Mutating a minibinder against the cupin fold protein WbuC

The target was a WbuC cupin domain-containing protein from Bacteroidales, a cupin fold metalloprotein. The sequence used may represent a single domain of it.

Target: MKLDKQLFDLVAKLAAESPRLRMNYDLRDSEEEDGQRMLNVLLPGTKSAIHRHTDTSEVVVCIYGSAIERFYDDEGKETEMVVMTAGSKCPGVVVEQGRYHSLEATNETGVIFEAKAHKYHPIKTEDVLDK

Starting minibinder, 70 residues long: SLAEQYGFKISSAEYLEMFKAYVETEKGLDFDSLSDEERRRLFEQFLRKLKSMLEQDAEYAKSGDAYFDV

Backbone model:
């Protein structure tokens, strides 16, 4: 299987219709895998809430275009901002376990690969600082 | 259509383009060399993948604070 522009365009067509302006493409061998590995195609206007994952860290690598990871302290103050750009000096980040962060698109389509030892689960209200 | 069930507006030309991308990228096959039987079987697989993607997106959209994919 190739992770190429044809695939990204397929997913982006669906993302454009989504109220979240993004769309996952699952790369696991089955939904029963507890680990997470997927593409996330982000259109301009994509912005997540400030949240944390308390179970495991995650790896985020931009493979096409760009995307922004922001990090926050426990009071919701931004402490770091990383522009992840495919083919640049900094294409990705590791989000440490329990670290508050948010993801947003730039002014172009971004494609990220996401890997996590445990798949995404419902997040408790106390683990969300901002919508 | 499947997409309309989830509020997505996908034309027949867009379905074909997406199906070609699925065959060539996900399956690593030459779309133009497929038999009619292979094309039908792969289209059923494509529709199952599409349904899975739309179901997951609807779950995340409904769940605002409950599911994060980032």

The site had two parts. A helical stretch of the target bearing L7, L10, V11 and L14, along with nearby R20, M23 and Y25, faced the binder's second and third helices and an early loop. The binder's C-terminal tail reached a second region, around target H51, H53 and I123.

All structures and binding outcomes here are computed predictions, not measurements. Each mutant was made from the best design so far, called the working design, and compared with it. Mutations always refer to the binder.

1. Variant L54P had far lower predicted affinity than the starting design. The leucine, in helix 3, had only grazed target L14, yet the mutant could not be placed reliably on the target. Proline lacks the amide hydrogen needed for helical hydrogen bonding, so it probably disrupted the helix.

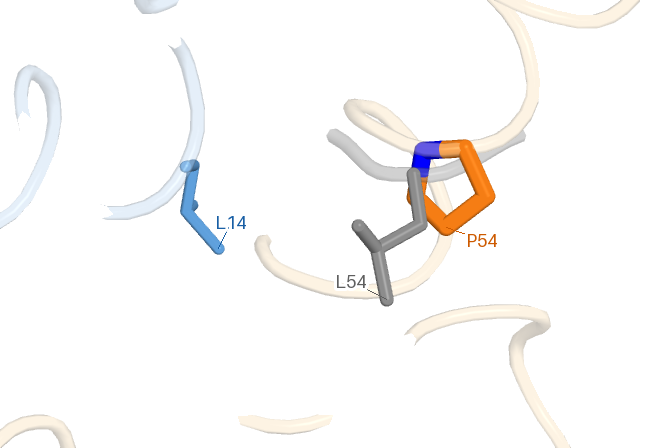
L54P beside target L14, with the old side chain in gray, the new one in orange and the target in blue. Here and below, any dashes link polar atoms that lie close in one sampled model; the text goes by what most predictions agree on, which may be fewer bonds.

2. The E26D variant was predicted to bind better and became the working design. Like the glutamate, the aspartate in helix 2 rested against target M1 and hydrogen-bonded to target Y25, although it no longer packed against that ring. A shorter side chain has less freedom to lose on binding, which may have made the same hydrogen bond cheaper.

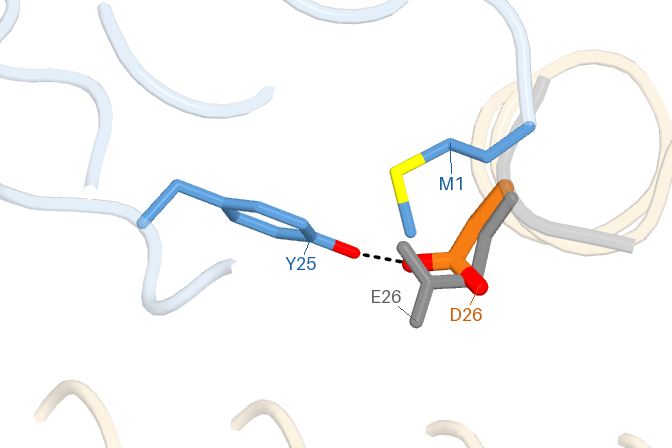
E26D with target M1 and Y25.

3. For F8Y, modelled binding worsened. Either ring at this loop position lay against target L14, E17, S18 and M23, and binder Y67 gained a contact with target Y120. The contacts did not explain the decline, though partly burying a hydroxyl without a partner could have been costly.

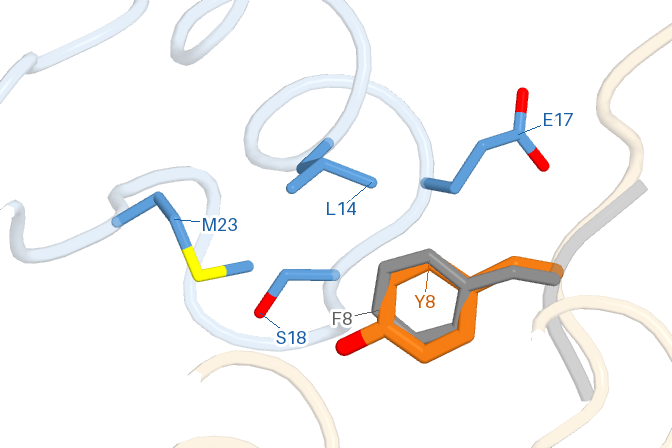
F8Y among target L14, E17, S18 and M23.

4. Under Y60G, predicted affinity held steady. The tyrosine in helix 3 had leaned on target R20, which glycine hardly reached, and binder T25 lost its packing with target K2 and its hydrogen bond to target Q6. The ring appeared dispensable, but this mutant, like any that merely tied, was not carried forward.

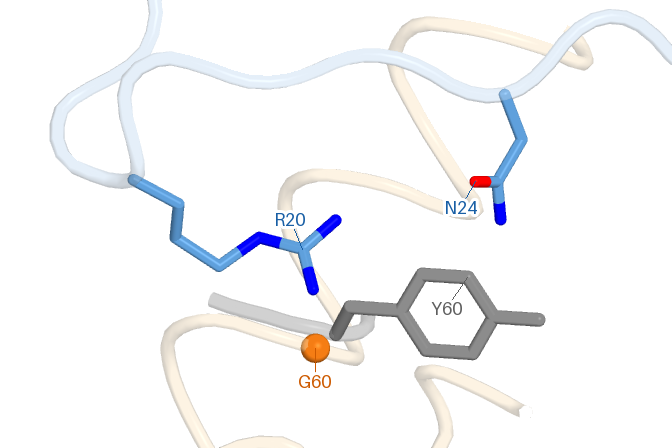
Y60G near target R20 and N24.

5. Variant E17N was similar to the working design in computed affinity. The glutamate in helix 2 had only brushed target K13, and asparagine found no lasting partner, so there was probably little to lose. The hydrogen bond from binder T25 to target Q6 also disappeared.

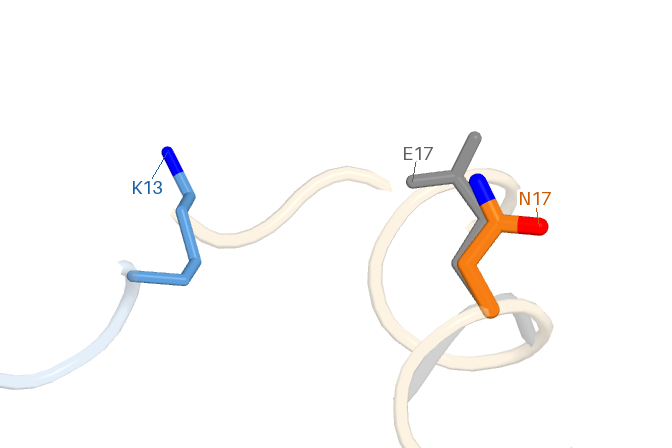
E17N opposite target K13.

6. The F68A variant was predicted to bind about equally well. The tail phenylalanine had touched target A49, H51, I123 and V128, whereas alanine met target Y120 and I123. Binder Y67 left target P122 for A49 and a backbone hydrogen bond to H51, and binder Y60 reached target Y120, so neighbors may have compensated.

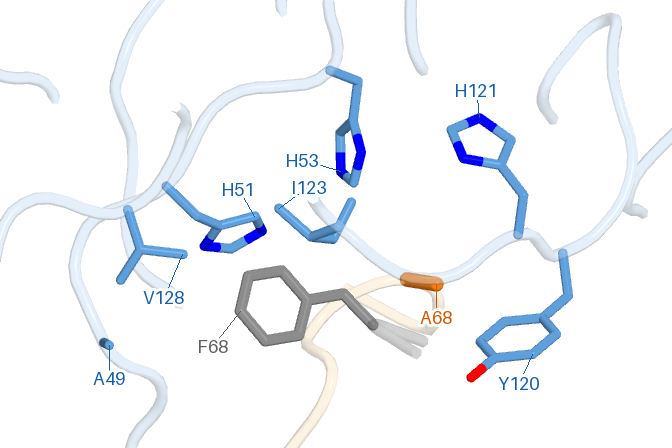
F68A with target A49, H51, Y120, I123 and V128.

7. With L50E, modelled binding worsened sharply. Leucine in helix 3 had packed against target L14, but glutamate scarcely touched it. Binder F8 also lost target M23, and binder T25 lost target K2 while gaining packing with Q6. A carboxylate is costly to remove from water and probably unsettled this nonpolar patch.

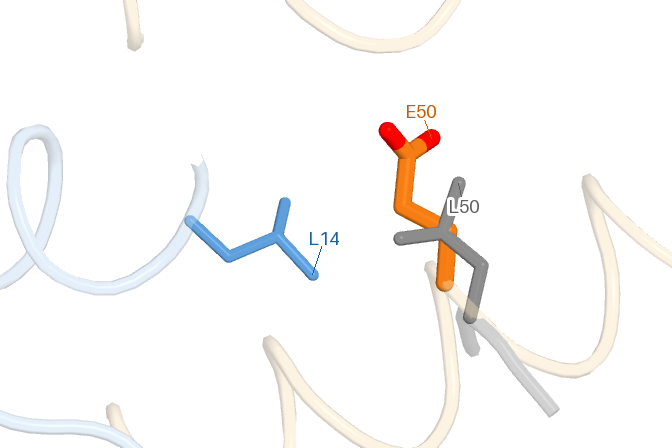
L50E beside target L14.

8. Under D57F, predicted affinity went down steeply. The aspartate in helix 3 had formed a salt bridge with target R20, hydrogen-bonded to target S18 and rested on target M23. Phenylalanine merely lay against target S18 and P19, and binder T25 lost its hydrogen bond to target D4. Nonpolar bulk was apparently no substitute for matched polar groups.

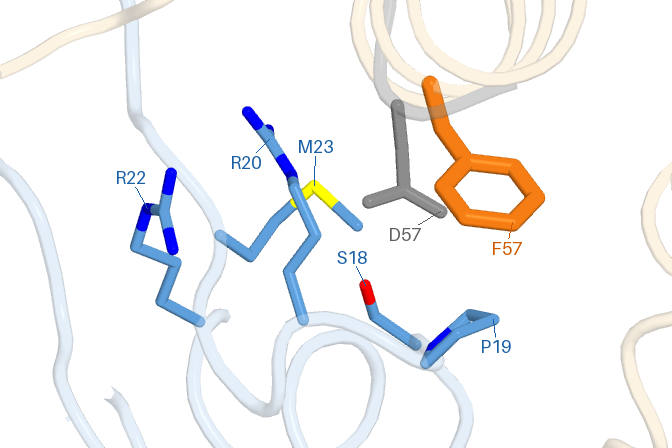
D57F with target S18, P19, R20 and M23.

9. Variant A21Y had far lower computed affinity. Alanine in helix 2 had fitted against target Q6 and L10, and tyrosine reached target L7 as well. Although binder I10 and E17 gained contacts, binder M18 lost target L10, and binder T25 lost its hydrogen bonds to target K2 and D4. The large ring probably wedged the helix out of position.

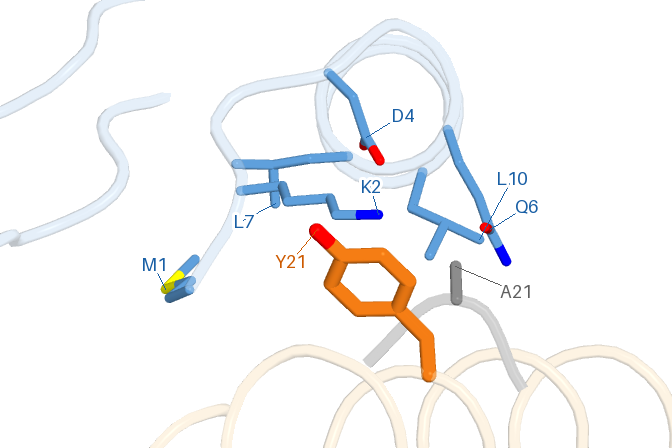
A21Y facing target Q6, L7 and L10.

10. The V70I variant was expected to bind about as well as the working design. Both terminal residues touched target L103 and made backbone hydrogen bonds to target H51, H53 and H101. Such bonds need no particular side chain, which may explain the tolerance, even though binder T25, Y67 and F68 shed some contact.

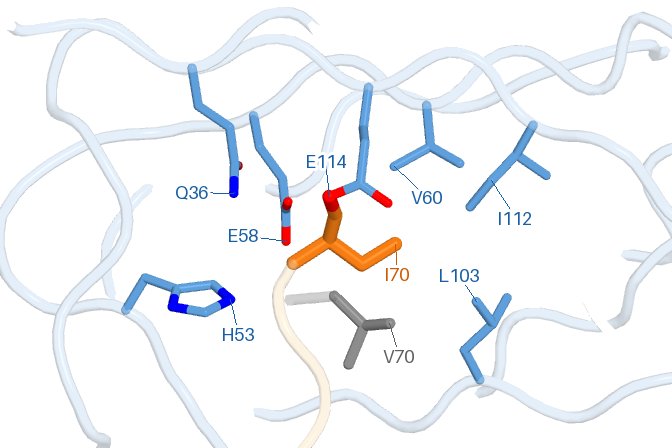
V70I near target H53, E58, L103 and E114.

11. For T25S, modelled binding improved, and this mutant became the working design. Serine in helix 2 kept the backbone-to-backbone hydrogen bond with target K2 and the hydrogen bonds to target D4 and Q6, but gave up threonine's packing against target K2 and L7. No new contact explained the gain. Removing the β-branch may have eased the local helical geometry.

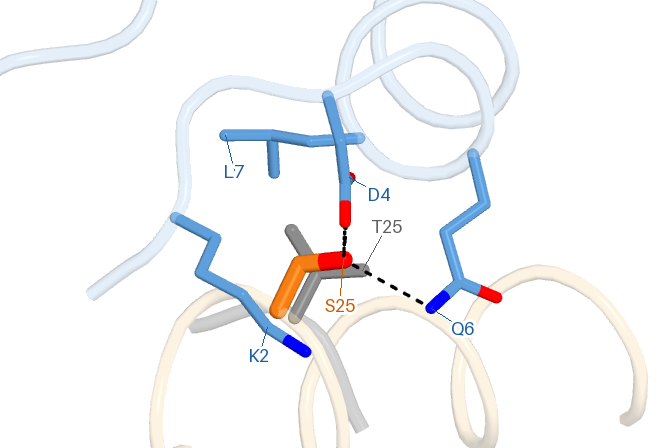
T25S with target K2, D4, Q6 and L7.

12. Under F68A, now made alongside T25S, predicted affinity held steady. The ring's contacts with target A49, H51, I123 and V128 vanished, and alanine kept no stable contact of its own. Binder Y60 gained target N24 and Y120, and binder A66 gained target V128, again suggesting that nearby residues could adjust.

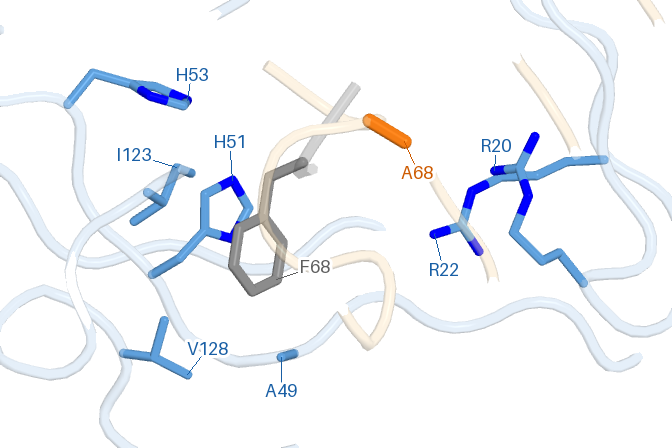
F68A near target R22, A49, H51, I123 and V128.

13. Variant A61V had similar predicted affinity. Valine in helix 3 packed against target P19 and R20, which alanine had only skimmed. Binder Y60 gained a hydrogen bond to target N24, while binder M53 lost target M23, so gains and losses may have cancelled.

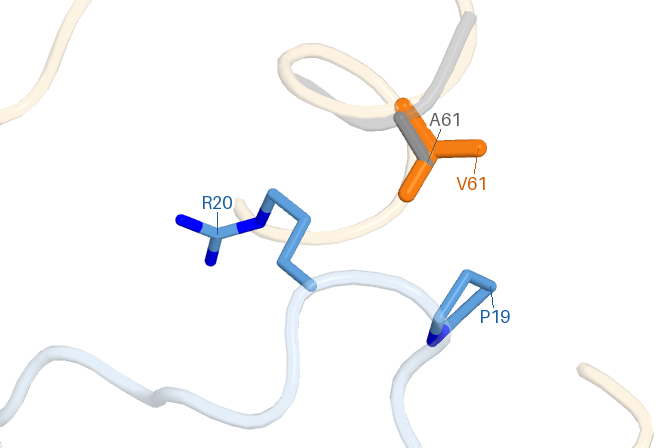
A61V beside target P19 and R20.

14. The D65E variant bound about equally well in the model. The loop aspartate had made glancing contact with target A49, and the longer glutamate lay against target K131. The charge was unchanged and no salt bridge formed, consistent with a peripheral position.

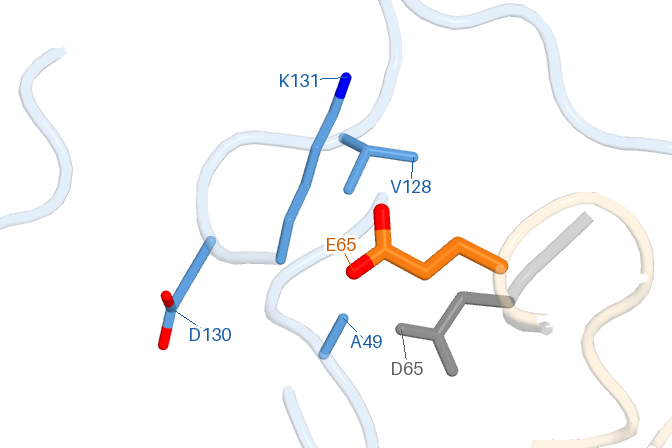
D65E with target A49, V128, D130 and K131.

15. With V70L, computed binding held. Leucine retained valine's contact with target L103 and the backbone hydrogen bonds to target H51 and H53, and also reached target R22 and S48. Elsewhere, binder E17 lost its salt bridge to target K13. As with isoleucine, the exact aliphatic shape seemed unimportant.

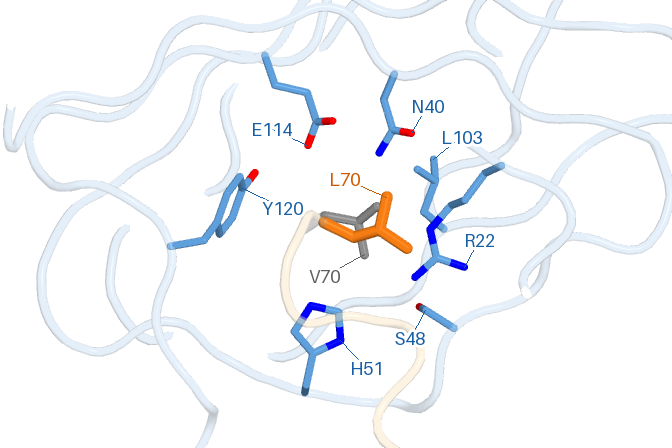
V70L among target R22, S48, H51 and L103.

16. Under E24N, predicted affinity stayed level. The glutamate in helix 2 had hydrogen-bonded to target Q6, while the shorter asparagine only grazed target K2 and Q6. Binder E17 lost its salt bridge and binder M53 its contact with target M23. Water may have readily replaced the missing polar partners.

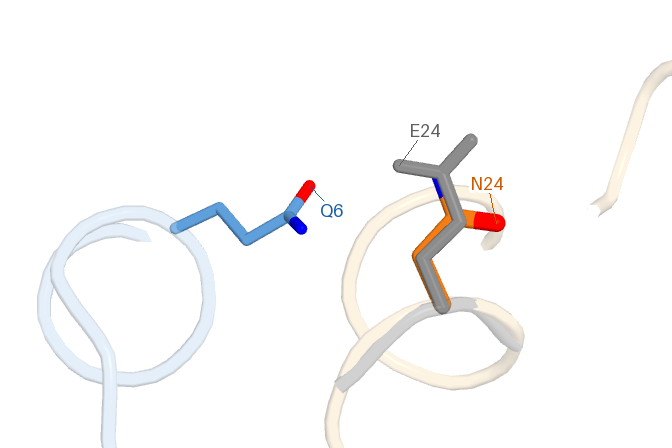
E24N opposite target Q6.

17. Variant F68I was similar in predicted affinity. Isoleucine preserved the tail's packing against target H51 and I123 but not A49 or V128. Together with the alanine mutants, this suggested that the position did not require an aromatic ring.

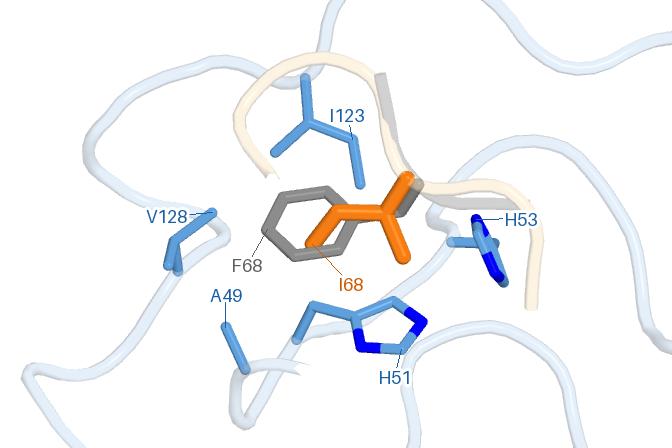
F68I with target A49, H51, I123 and V128.

The best design overall was T25S/D26 in its final residues at these neighboring sites, that is, the double mutant T25S/E26D. It was predicted to bind far better than the starting design, and its interface was modelled with confidence.

Final design: SLAEQYGFKISSAEYLEMFKAYVESDKGLDFDSLSDEERRRLFEQFLRKLKSMLEQDAEYAKSGDAYFDV

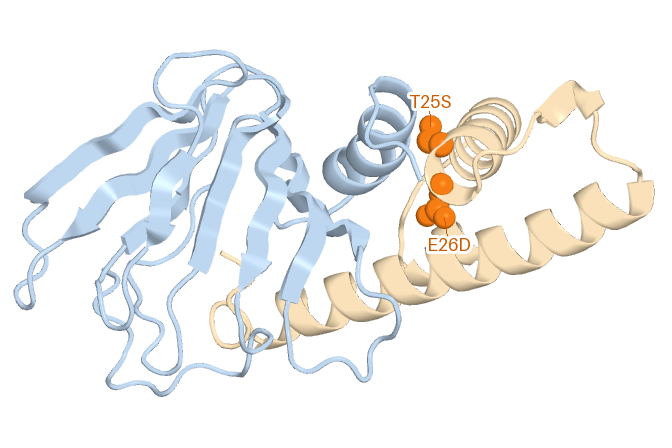
The final complex, with the target in pale blue, the binder in pale orange and the T25S/E26D side chains as orange spheres.

For this target, the predictions favored a nonpolar patch around target L10 and L14, supplied by binder F8, M18, A21, L50 and M53, although M18 and M53 were never mutated. They also favored an aspartate at binder position 57 to meet target S18 and R20, and short polar side chains at 25 and 26 to hydrogen-bond with target D4, Q6 and Y25. The tail attached through backbone hydrogen bonds and the salt bridges of binder D69, also untested, to target R20 and R22.

Binder positions 17, 24, 60, 61, 65, 68 and 70 tolerated the substitutions tried without predicted gain. The changes to avoid in the binder, according to the predictions, were proline within helix 3, a negative charge at 50, a large ring at 21 or 57 and, less severely, an added hydroxyl at 8.